# Design review: a nanobody against a bacterial family 25 glycosyltransferase

The target is a family 25 glycosyltransferase from bacteria, and the sequence used here may be only one domain of it. The binder is a nanobody, a single antibody domain that meets its target mainly through three loops, CDR1, CDR2 and CDR3. Numbering runs sequentially along each chain as shown, not by an antibody scheme.

Target sequence: MEKVKVFIINLERSEDRKKIMQEQIQKLFTYNPNLKNQLEFKFFKAIDGSKNEHLQFKSHFPWWCQLVLGRELSDSEKSCFASHYSLWKKCQELNNPIIILEDDVIFSDEFLNNSNIIEKLLNSNYEYIRFYYLFDKRIHHLNNNFYISYENTGGTQGYFIHPNAAKKFIKKAKYWFKPVDDYMDMYYYNKIQNIIYKPFLLDLSHMETTITQRKKKLNIPSKIIREVARFYFSTLRFIFTKKYH

Starting nanobody: QVQLQESGGGLVQAGGSLTLSCAVSGLTLRHTTMGWFRQAPGKEREFVAAILRYLGTTYYTDSVKGRFTISRDNAKNTVFLQMNSLKPEDTAVYYCAAVNGVPVDDIGTAKQYAYWGQGTQVTVSS

Predicted complex (target, then binder):
Amino acid sequence: MEKVKVFIINLERSEDRKKIMQEQIQKLFTYNPNLKNQLEFKFFKAIDGSKNEHLQFKSHFPWWCQLVLGRELSDSEKSCFASHYSLWKKCQELNNPIIILEDDVIFSDEFLNNSNIIEKLLNSNYEYIRFYYLFDKRIHHLNNNFYISYENTGGTQGYFIHPNAAKKFIKKAKYWFKPVDDYMDMYYYNKIQNIIYKPFLLDLSHMETTITQRKKKLNIPSKIIREVARFYFSTLRFIFTKKYH
Amino acid sequence: QVQLQESGGGLVQAGGSLTLSCAVSGLTLRHTTMGWFRQAPGKEREFVAAILRYLGTTYYTDSVKGRFTISRDNAKNTVFLQMNSLKPEDTAVYYCAAVNGVPVDDIGTAKQYAYWGQGTQVTVSS
């Protein structure tokens, strides 16, 4: 029986997070024991920006990010993008759907108690399914437990992904001009529907999470070019939403 | 081009056994949900069994549970239906069907399946 691989993005130096995730996995298998035959958990070494490992991906760092985003991506944001990007490539290599988790999540009651959850994901025909999101935005019911979002919901805590969706994410990620969670919300650009499972399959850990909100000063004259870029993407979003809905 | 070819049908006495095979081309079986349906003369096509893509979870209609077993060989790209303790009411044309994916609640709904074989006759004599 072939198992679904679950990759947990974990910094090598974050032993505390690794241990907590191992405890979460044990709890999951205790509450939902059939998952032992369905899931294979693997820790994936996160790209470490503090060790400049993100520089392996420097061909993806556009000088024009400042024009589109109004700032450069931080080393942490580049490293996070690189970790998810590497796993999208792994998904293509495996040619099977996978689950990608960050190392600061808790399995929700829906995940612990739904013995059919993996079959429901695998047989939904959705190619990218979010287990959680950060910002409470309007979502629309599709069927069963699945919803669709046309908003920026944020977050990369956990998701299910097919090779075809991974291919599309990779194709439009030649240049990294937004944080990876913002990029993954750009269905009008990368053409991947933002599908959400409800009730959420994950909760956030209350472990230390440093959300550094830093806005670098804008370089003049980037203000006008940024407004043109915002108009362009807003127009794409409008056309996509009107054409397909 | 997707093709499904059933084989293994025939005449068998009540209480006997048959194994149906479905050779699949144009699809990777691991990525495909497979089903068996049957149609008796004058009756609607009915669900018999399915095996879901990837994990290979199996589902059966109540009348065949414990008697029939669906299985697959991903290396040979072939699906099987082992039929034991056959009854005259099992007499039908058996069809192999395929779909990329289908919600679990709809596994027995024929219109969910995109590809069909031409069928193989199974006749169970009393």

The poses and the verdicts below all came from structure prediction; nothing was measured at the bench.

In the starting model, all three loops touched the target. CDR2 did much of the work against the helical stretch around Glu119, Leu122 and Asn123. There, the binder's Leu55 lay against the target's Gln38, Glu119 and Leu122, while Tyr54 covered Pro97, Leu122 and His162. Leu52 rested on Asn123, Arg53 hydrogen-bonded to the backbone of Leu122, and Thr57 hydrogen-bonded to Glu119. In CDR1, Arg30 formed a salt bridge with Glu2, His31 hydrogen-bonded to the backbone of Asn95, and Thr33 hydrogen-bonded to Asn123. CDR3 contributed a hydrogen bond from the backbone of Gly101 to Asn125.

Each round below changed one binder residue in the current lead, meaning the best design up to that point. A mutation was carried forward only if the calculation favored it over that lead.

## 1. Y54V

The first mutation replaced the aromatic Tyr54 of CDR2 with the much smaller valine. It was strongly disfavored by the calculation, so the starting design remained the current lead.

Tyr54 had covered three target residues at once: Pro97, Leu122 and His162. With valine, the model no longer settled on a reliable placement, so there are no new contacts to compare. The likely reason is lost size and aromatic surface, since valine is too small to cover the same ground.

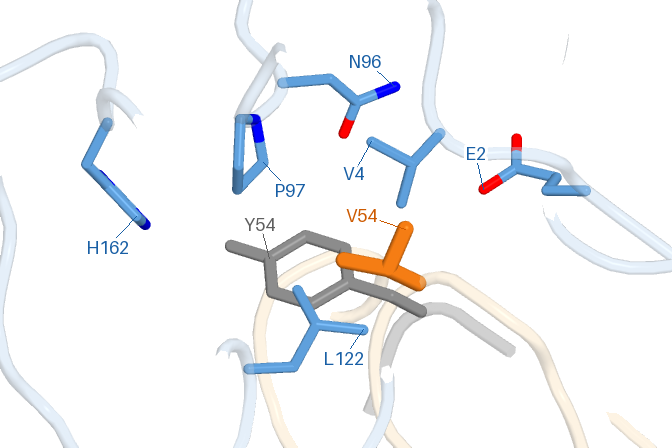
Close-up of Y54V, with the old side chain in gray, the new one in orange and target residues Glu2, Val4, Asn96, Pro97, Leu122 and His162 in blue. Only one of the repeated predictions is pictured each time, with dashes for its possible hydrogen bonds; a bond that most other predictions lack is treated as absent in the text.

## 2. G101F

This mutation put a large aromatic ring at Gly101 in CDR3, where there had been no side chain at all. The calculation was neutral on it, and the current lead stayed unchanged.

Gly101 had used its backbone to hydrogen-bond to the target's Asn125. Phe101 instead lay against Asn125, Tyr126 and Glu127, and the whole pose shifted. His31 now packed on Asn95, and Arg53 reached Asn125 and Glu127. In exchange, Arg53 lost its bond to the Leu122 backbone, Leu55 came away from Gln38, and Thr57 lost Glu119. The new aromatic contacts may simply have been offset by those losses in CDR2.

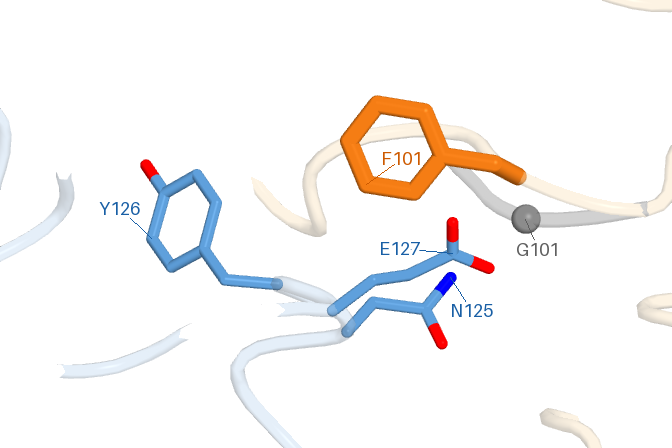
Close-up of G101F, with the old binder laid onto the new pose and target residues Asn125, Tyr126 and Glu127 drawn.

## 3. L55G

Here Leu55, in CDR2, was cut back to glycine, which removed its side chain entirely. The change was computed to be very unfavorable and was not kept.

Leu55 had been nestled against Gln38, Glu119 and Leu122 of the target. Without it, no dependable pose emerged. Glycine offers no greasy surface to set against Leu122, which probably accounts for much of the predicted damage.

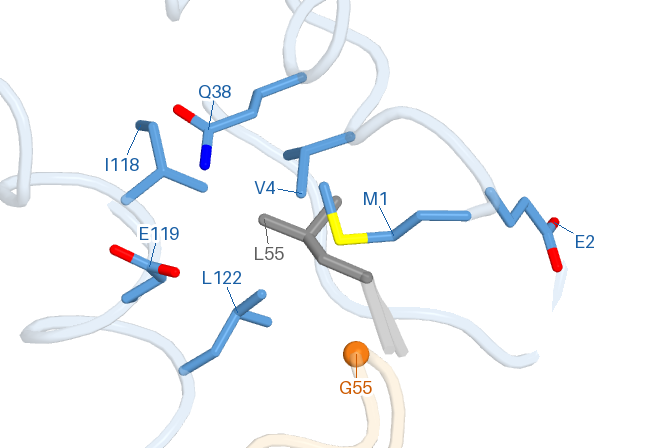
Close-up of L55G, with target residues Met1, Glu2, Val4, Gln38, Ile118, Glu119 and Leu122 drawn.

## 4. V102A

Val102 of CDR3 was trimmed to alanine, a smaller side chain that is still nonpolar. The calculation saw no real difference, and the current lead was retained.

Both the old and the new residue made only glancing contact with the target's Asn123. Elsewhere, Leu52 and Val104 picked up contact with Glu119, and Arg53 gained a hydrogen bond to Asn125, yet these additions brought no computed benefit. Since Val102 contributed so little contact, shortening it probably had little to take away.

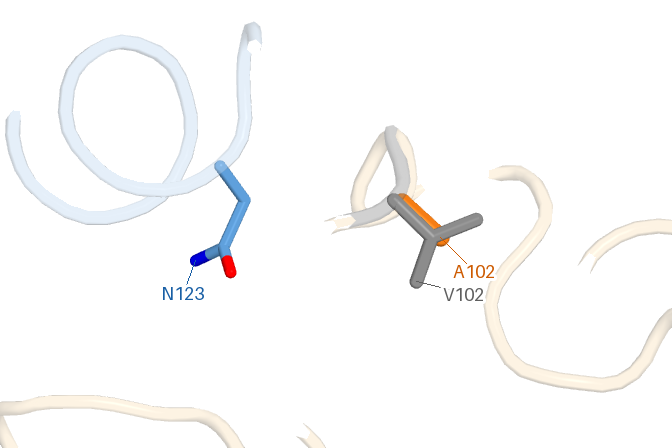
Close-up of V102A, with target residue Asn123 drawn.

## 5. N100D

Asn100 in CDR3 became aspartate, which is nearly the same size but carries a negative charge. This mutation was favored by the calculation, and the design carrying it became the current lead.

The contacts do not explain the gain. Asn100 had only grazed the target's Asn125, and Asp100 held no lasting contact with the target at all. The added charge is the obvious chemical difference, but the model does not show how it helped.

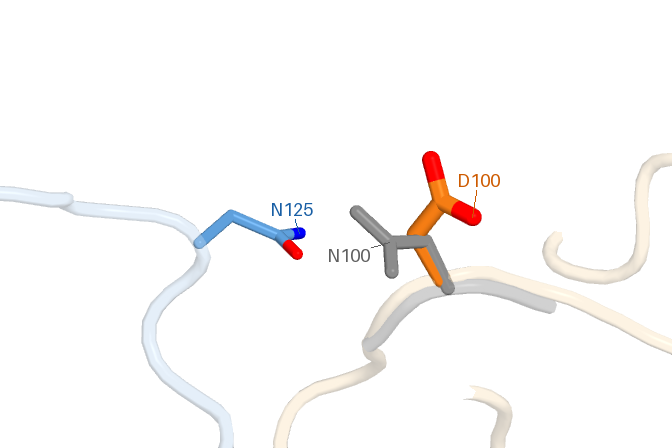
Close-up of N100D, with target residue Asn125 drawn.

## 6. V102T

Position 102 came up again, this time with threonine, which is close to valine in size but carries a hydroxyl group. Against the N100D lead, the swap was strongly disfavored, and it was dropped.

Val102 had made slight contact with Asn123 and Asn125 of the target, whereas the threonine version gave no trustworthy pose. Alanine had been tolerated here in the earlier background, so lost size is an unlikely culprit. The added polarity is a more plausible one, though such light contacts hardly account for so large a predicted effect.

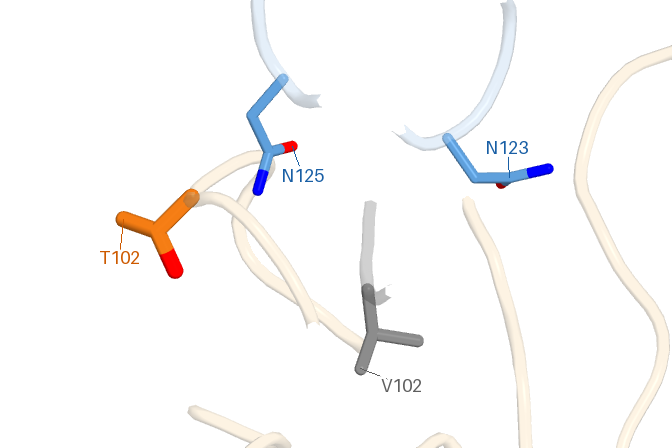
Close-up of V102T, with the variant laid onto the earlier design's pose and target residues Asn123 and Asn125 drawn.

## 7. T32V

In CDR1, Thr32 was exchanged for valine, trading a hydroxyl group for a methyl at similar size. The result was computed to be neutral, and the current lead did not change.

Neither side chain kept any steady contact with the target. A residue that does not touch the partner would be expected to matter little, and that fits the outcome.

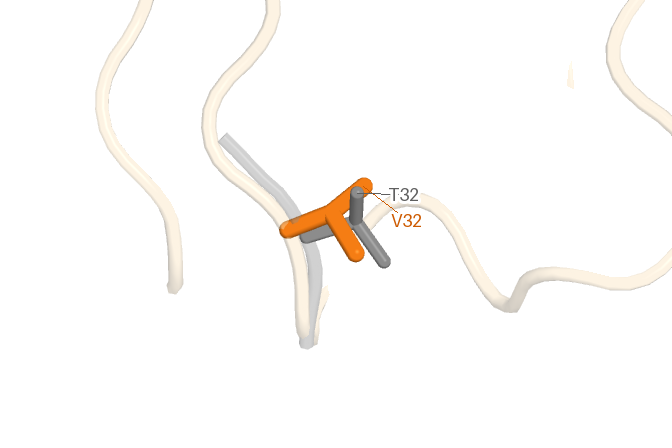
Close-up of T32V, where no target residue is close enough to be drawn.

## 8. R53M

Arg53, in CDR2, was replaced by methionine, which is also long and flexible but has no charge. The calculation came out heavily against it, leaving the current lead in place.

The arginine side chain had hydrogen-bonded to the backbone of the target's Leu122. With methionine, the model lost any confident placement. Methionine's side chain cannot supply the hydrogen bonds that arginine can, which is the simplest explanation for the predicted loss.

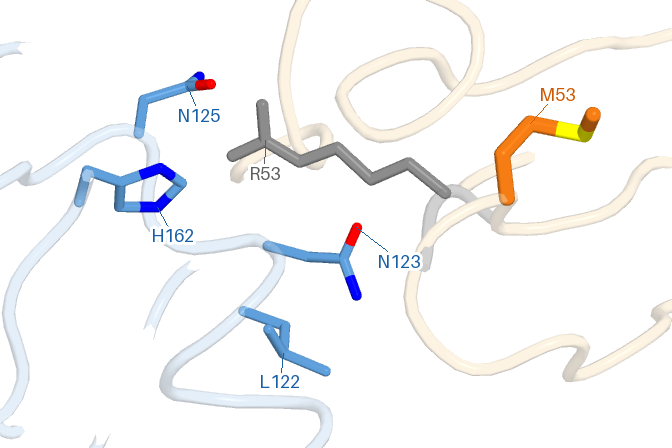
Close-up of R53M, with the variant laid onto the earlier design's pose and target residues Leu122, Asn123, Asn125 and His162 drawn.

## 9. G101R

Gly101 was revisited, now with arginine, which is long and positively charged. It was computed to be highly unfavorable, and glycine stayed in the current lead.

The backbone hydrogen bond from Gly101 to Asn125 had still been present, but the arginine version produced no pose worth trusting. Bulk alone is a doubtful explanation, because phenylalanine had been tolerated here in the starting background. Arginine's charge may have been harder to accommodate, although the two mutations were tried in different leads.

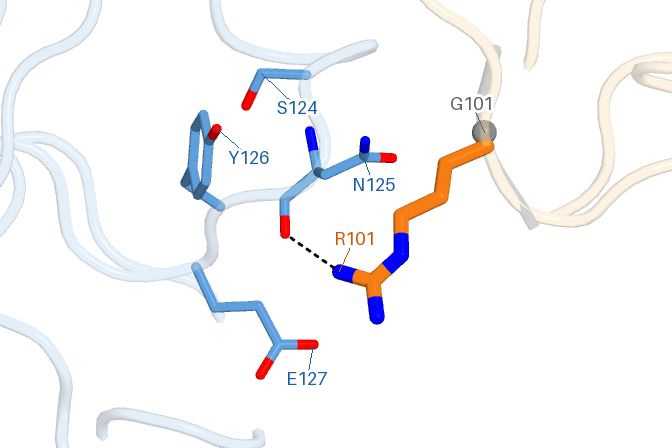
Close-up of G101R, with target residues Ser124, Asn125, Tyr126 and Glu127 drawn.

## 10. T57N

Thr57 in CDR2 was changed to asparagine, another polar residue but a somewhat larger one. This was disfavored by the calculation, plainly though less severely than the arginine change before it, and was not carried forward.

Thr57 had hydrogen-bonded to Glu119 on the target. Asparagine can also form hydrogen bonds, yet its pose was not resolved with confidence. Polarity alone therefore did not seem to be enough; the different size and shape of asparagine may have suited the spot less well.

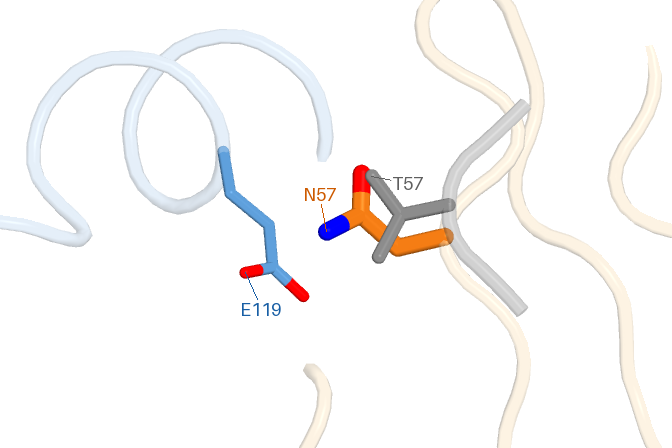
Close-up of T57N, with target residue Glu119 drawn.

## 11. L55Q

Leu55 was tested a second time, now with glutamine, which has comparable reach but a polar end. The calculation strongly disfavored this swap too, and the current lead kept its leucine.

Leu55 still sat against Gln38, Glu119 and Leu122 before the change, and no reliable arrangement was found after it. Glycine had removed the side chain, while glutamine kept the length and lost the greasy character. Together, the two results suggest that this position needs a nonpolar side chain, not merely something to fill the space.

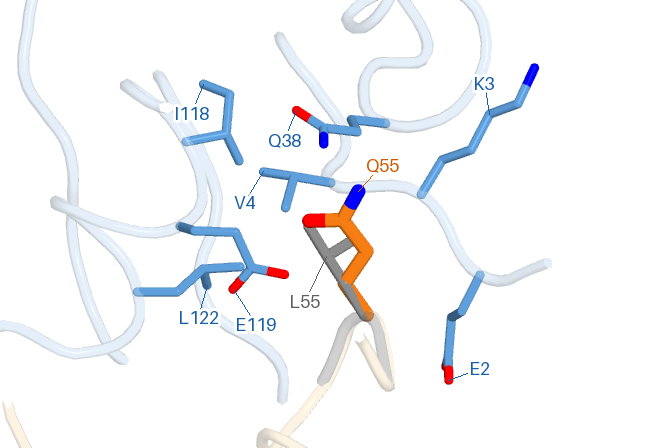
Close-up of L55Q, with the variant laid onto the earlier design's pose and target residues Glu2, Lys3, Val4, Gln38, Ile118, Glu119 and Leu122 drawn.

## 12. V104L

Val104 in CDR3 was extended to leucine, a slightly larger nonpolar residue. The mutation was computed to be favorable, and it joined N100D in a new current lead.

Val104 had made no lasting contact with the target in the previous lead. Leu104 lay against Asn116, Glu119 and Lys120. Leucine's extra size probably let it reach a surface that valine did not.

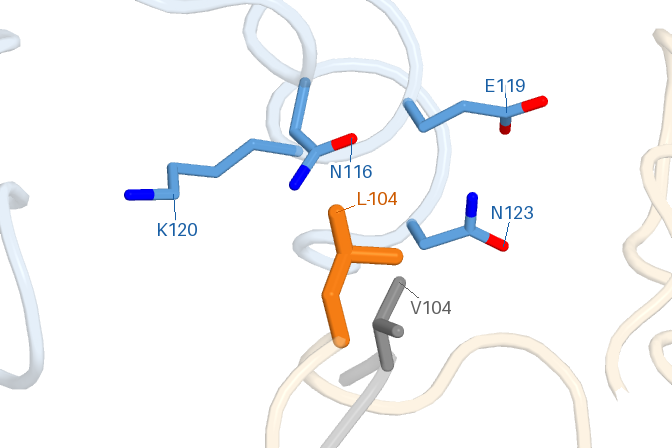
Close-up of V104L, with target residues Asn116, Glu119, Lys120 and Asn123 drawn.

## 13. G56S

Gly56, between Leu55 and Thr57 in CDR2, was given the small polar side chain of serine. That was computed to be unfavorable, and the current lead stood.

Neither glycine nor serine touched the target steadily, so any effect had to be indirect. Nearby, Leu55 gained contact with Ile118 but left Lys3, and Arg53 lost its hydrogen bond to Asn125. Even a small added side chain may have disturbed these neighbors, though the contact changes are modest and leave the cause uncertain.

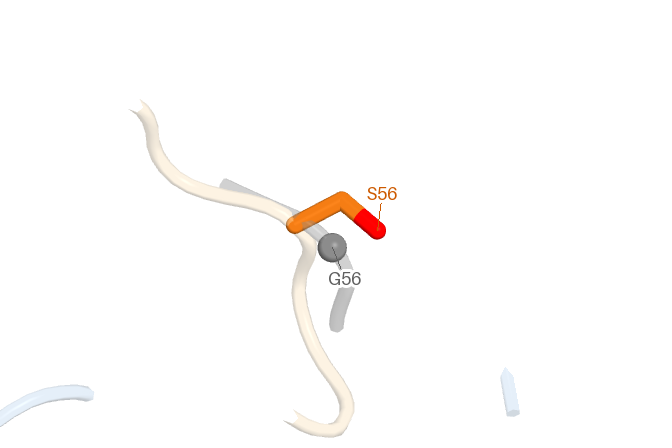
Close-up of G56S, where no target residue is close enough to be drawn.

## 14. R30G

Arg30 in CDR1 was reduced to glycine, removing both its length and its positive charge. The calculation favored the change, which was added to N100D and V104L in the current lead.

In the starting model Arg30 had paired with Glu2, but in the lead tested here it hydrogen-bonded to Asn96 instead. Gly30 made no steady contact. His31 next door, however, packed on Asn95 and gained a hydrogen bond to Asn96, while Tyr54 exchanged its packing on His162 for a hydrogen bond to the same residue. Removing the bulky arginine may have given His31 better access to this part of the target.

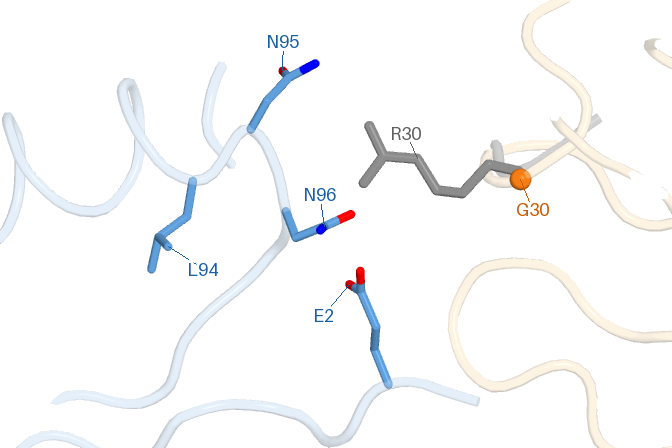
Close-up of R30G, with target residues Glu2, Leu94, Asn95 and Asn96 drawn.

## The final design

The best design carried N100D, V104L and R30G, and it was strongly favored over the starting nanobody by the calculation. Its predicted interface was confident.

Final nanobody: QVQLQESGGGLVQAGGSLTLSCAVSGLTLGHTTMGWFRQAPGKEREFVAAILRYLGTTYYTDSVKGRFTISRDNAKNTVFLQMNSLKPEDTAVYYCAAVDGVPLDDIGTAKQYAYWGQGTQVTVSS

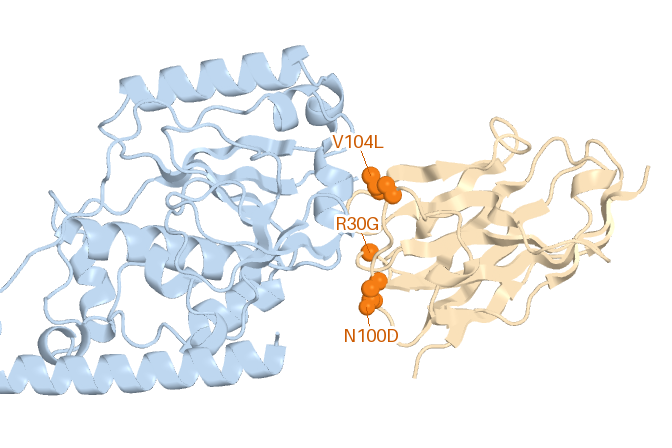
The whole final complex, with the target in pale blue, the binder in pale orange and the side chains that differ from the start shown as orange spheres.

## What this target wants from a binder

The predictions favor a CDR2 that is left largely alone. Position 55 needs a greasy side chain of leucine's size against Leu122 and its neighbors: both removing it and making it polar were strongly disfavored. Position 54 favors a large aromatic residue beside Pro97, Leu122 and His162, although valine was the only alternative tried. Position 53 appears to need arginine's hydrogen bonding, and threonine at 57 suited Glu119 better than asparagine did. Gly56 is best left without a side chain, on the evidence of serine alone.

In CDR3, a leucine at 104 is favored for reaching Asn116, Glu119 and Lys120. Aspartate at 100 is also favored, for reasons the contacts do not reveal. Position 102 accepted a smaller nonpolar residue but not threonine. At 101, glycine remains the safest choice: phenylalanine brought no gain and arginine was strongly disfavored.

In CDR1, the predictions favor glycine at 30, with His31 left to engage Asn95 and Asn96. Position 32 seems free to vary, at least between threonine and valine. The broad lesson is to protect the greasy and hydrogen-bonding contacts of CDR2, extend nonpolar reach at 104, and avoid assuming that a charged side chain earns its place just because it touches the target.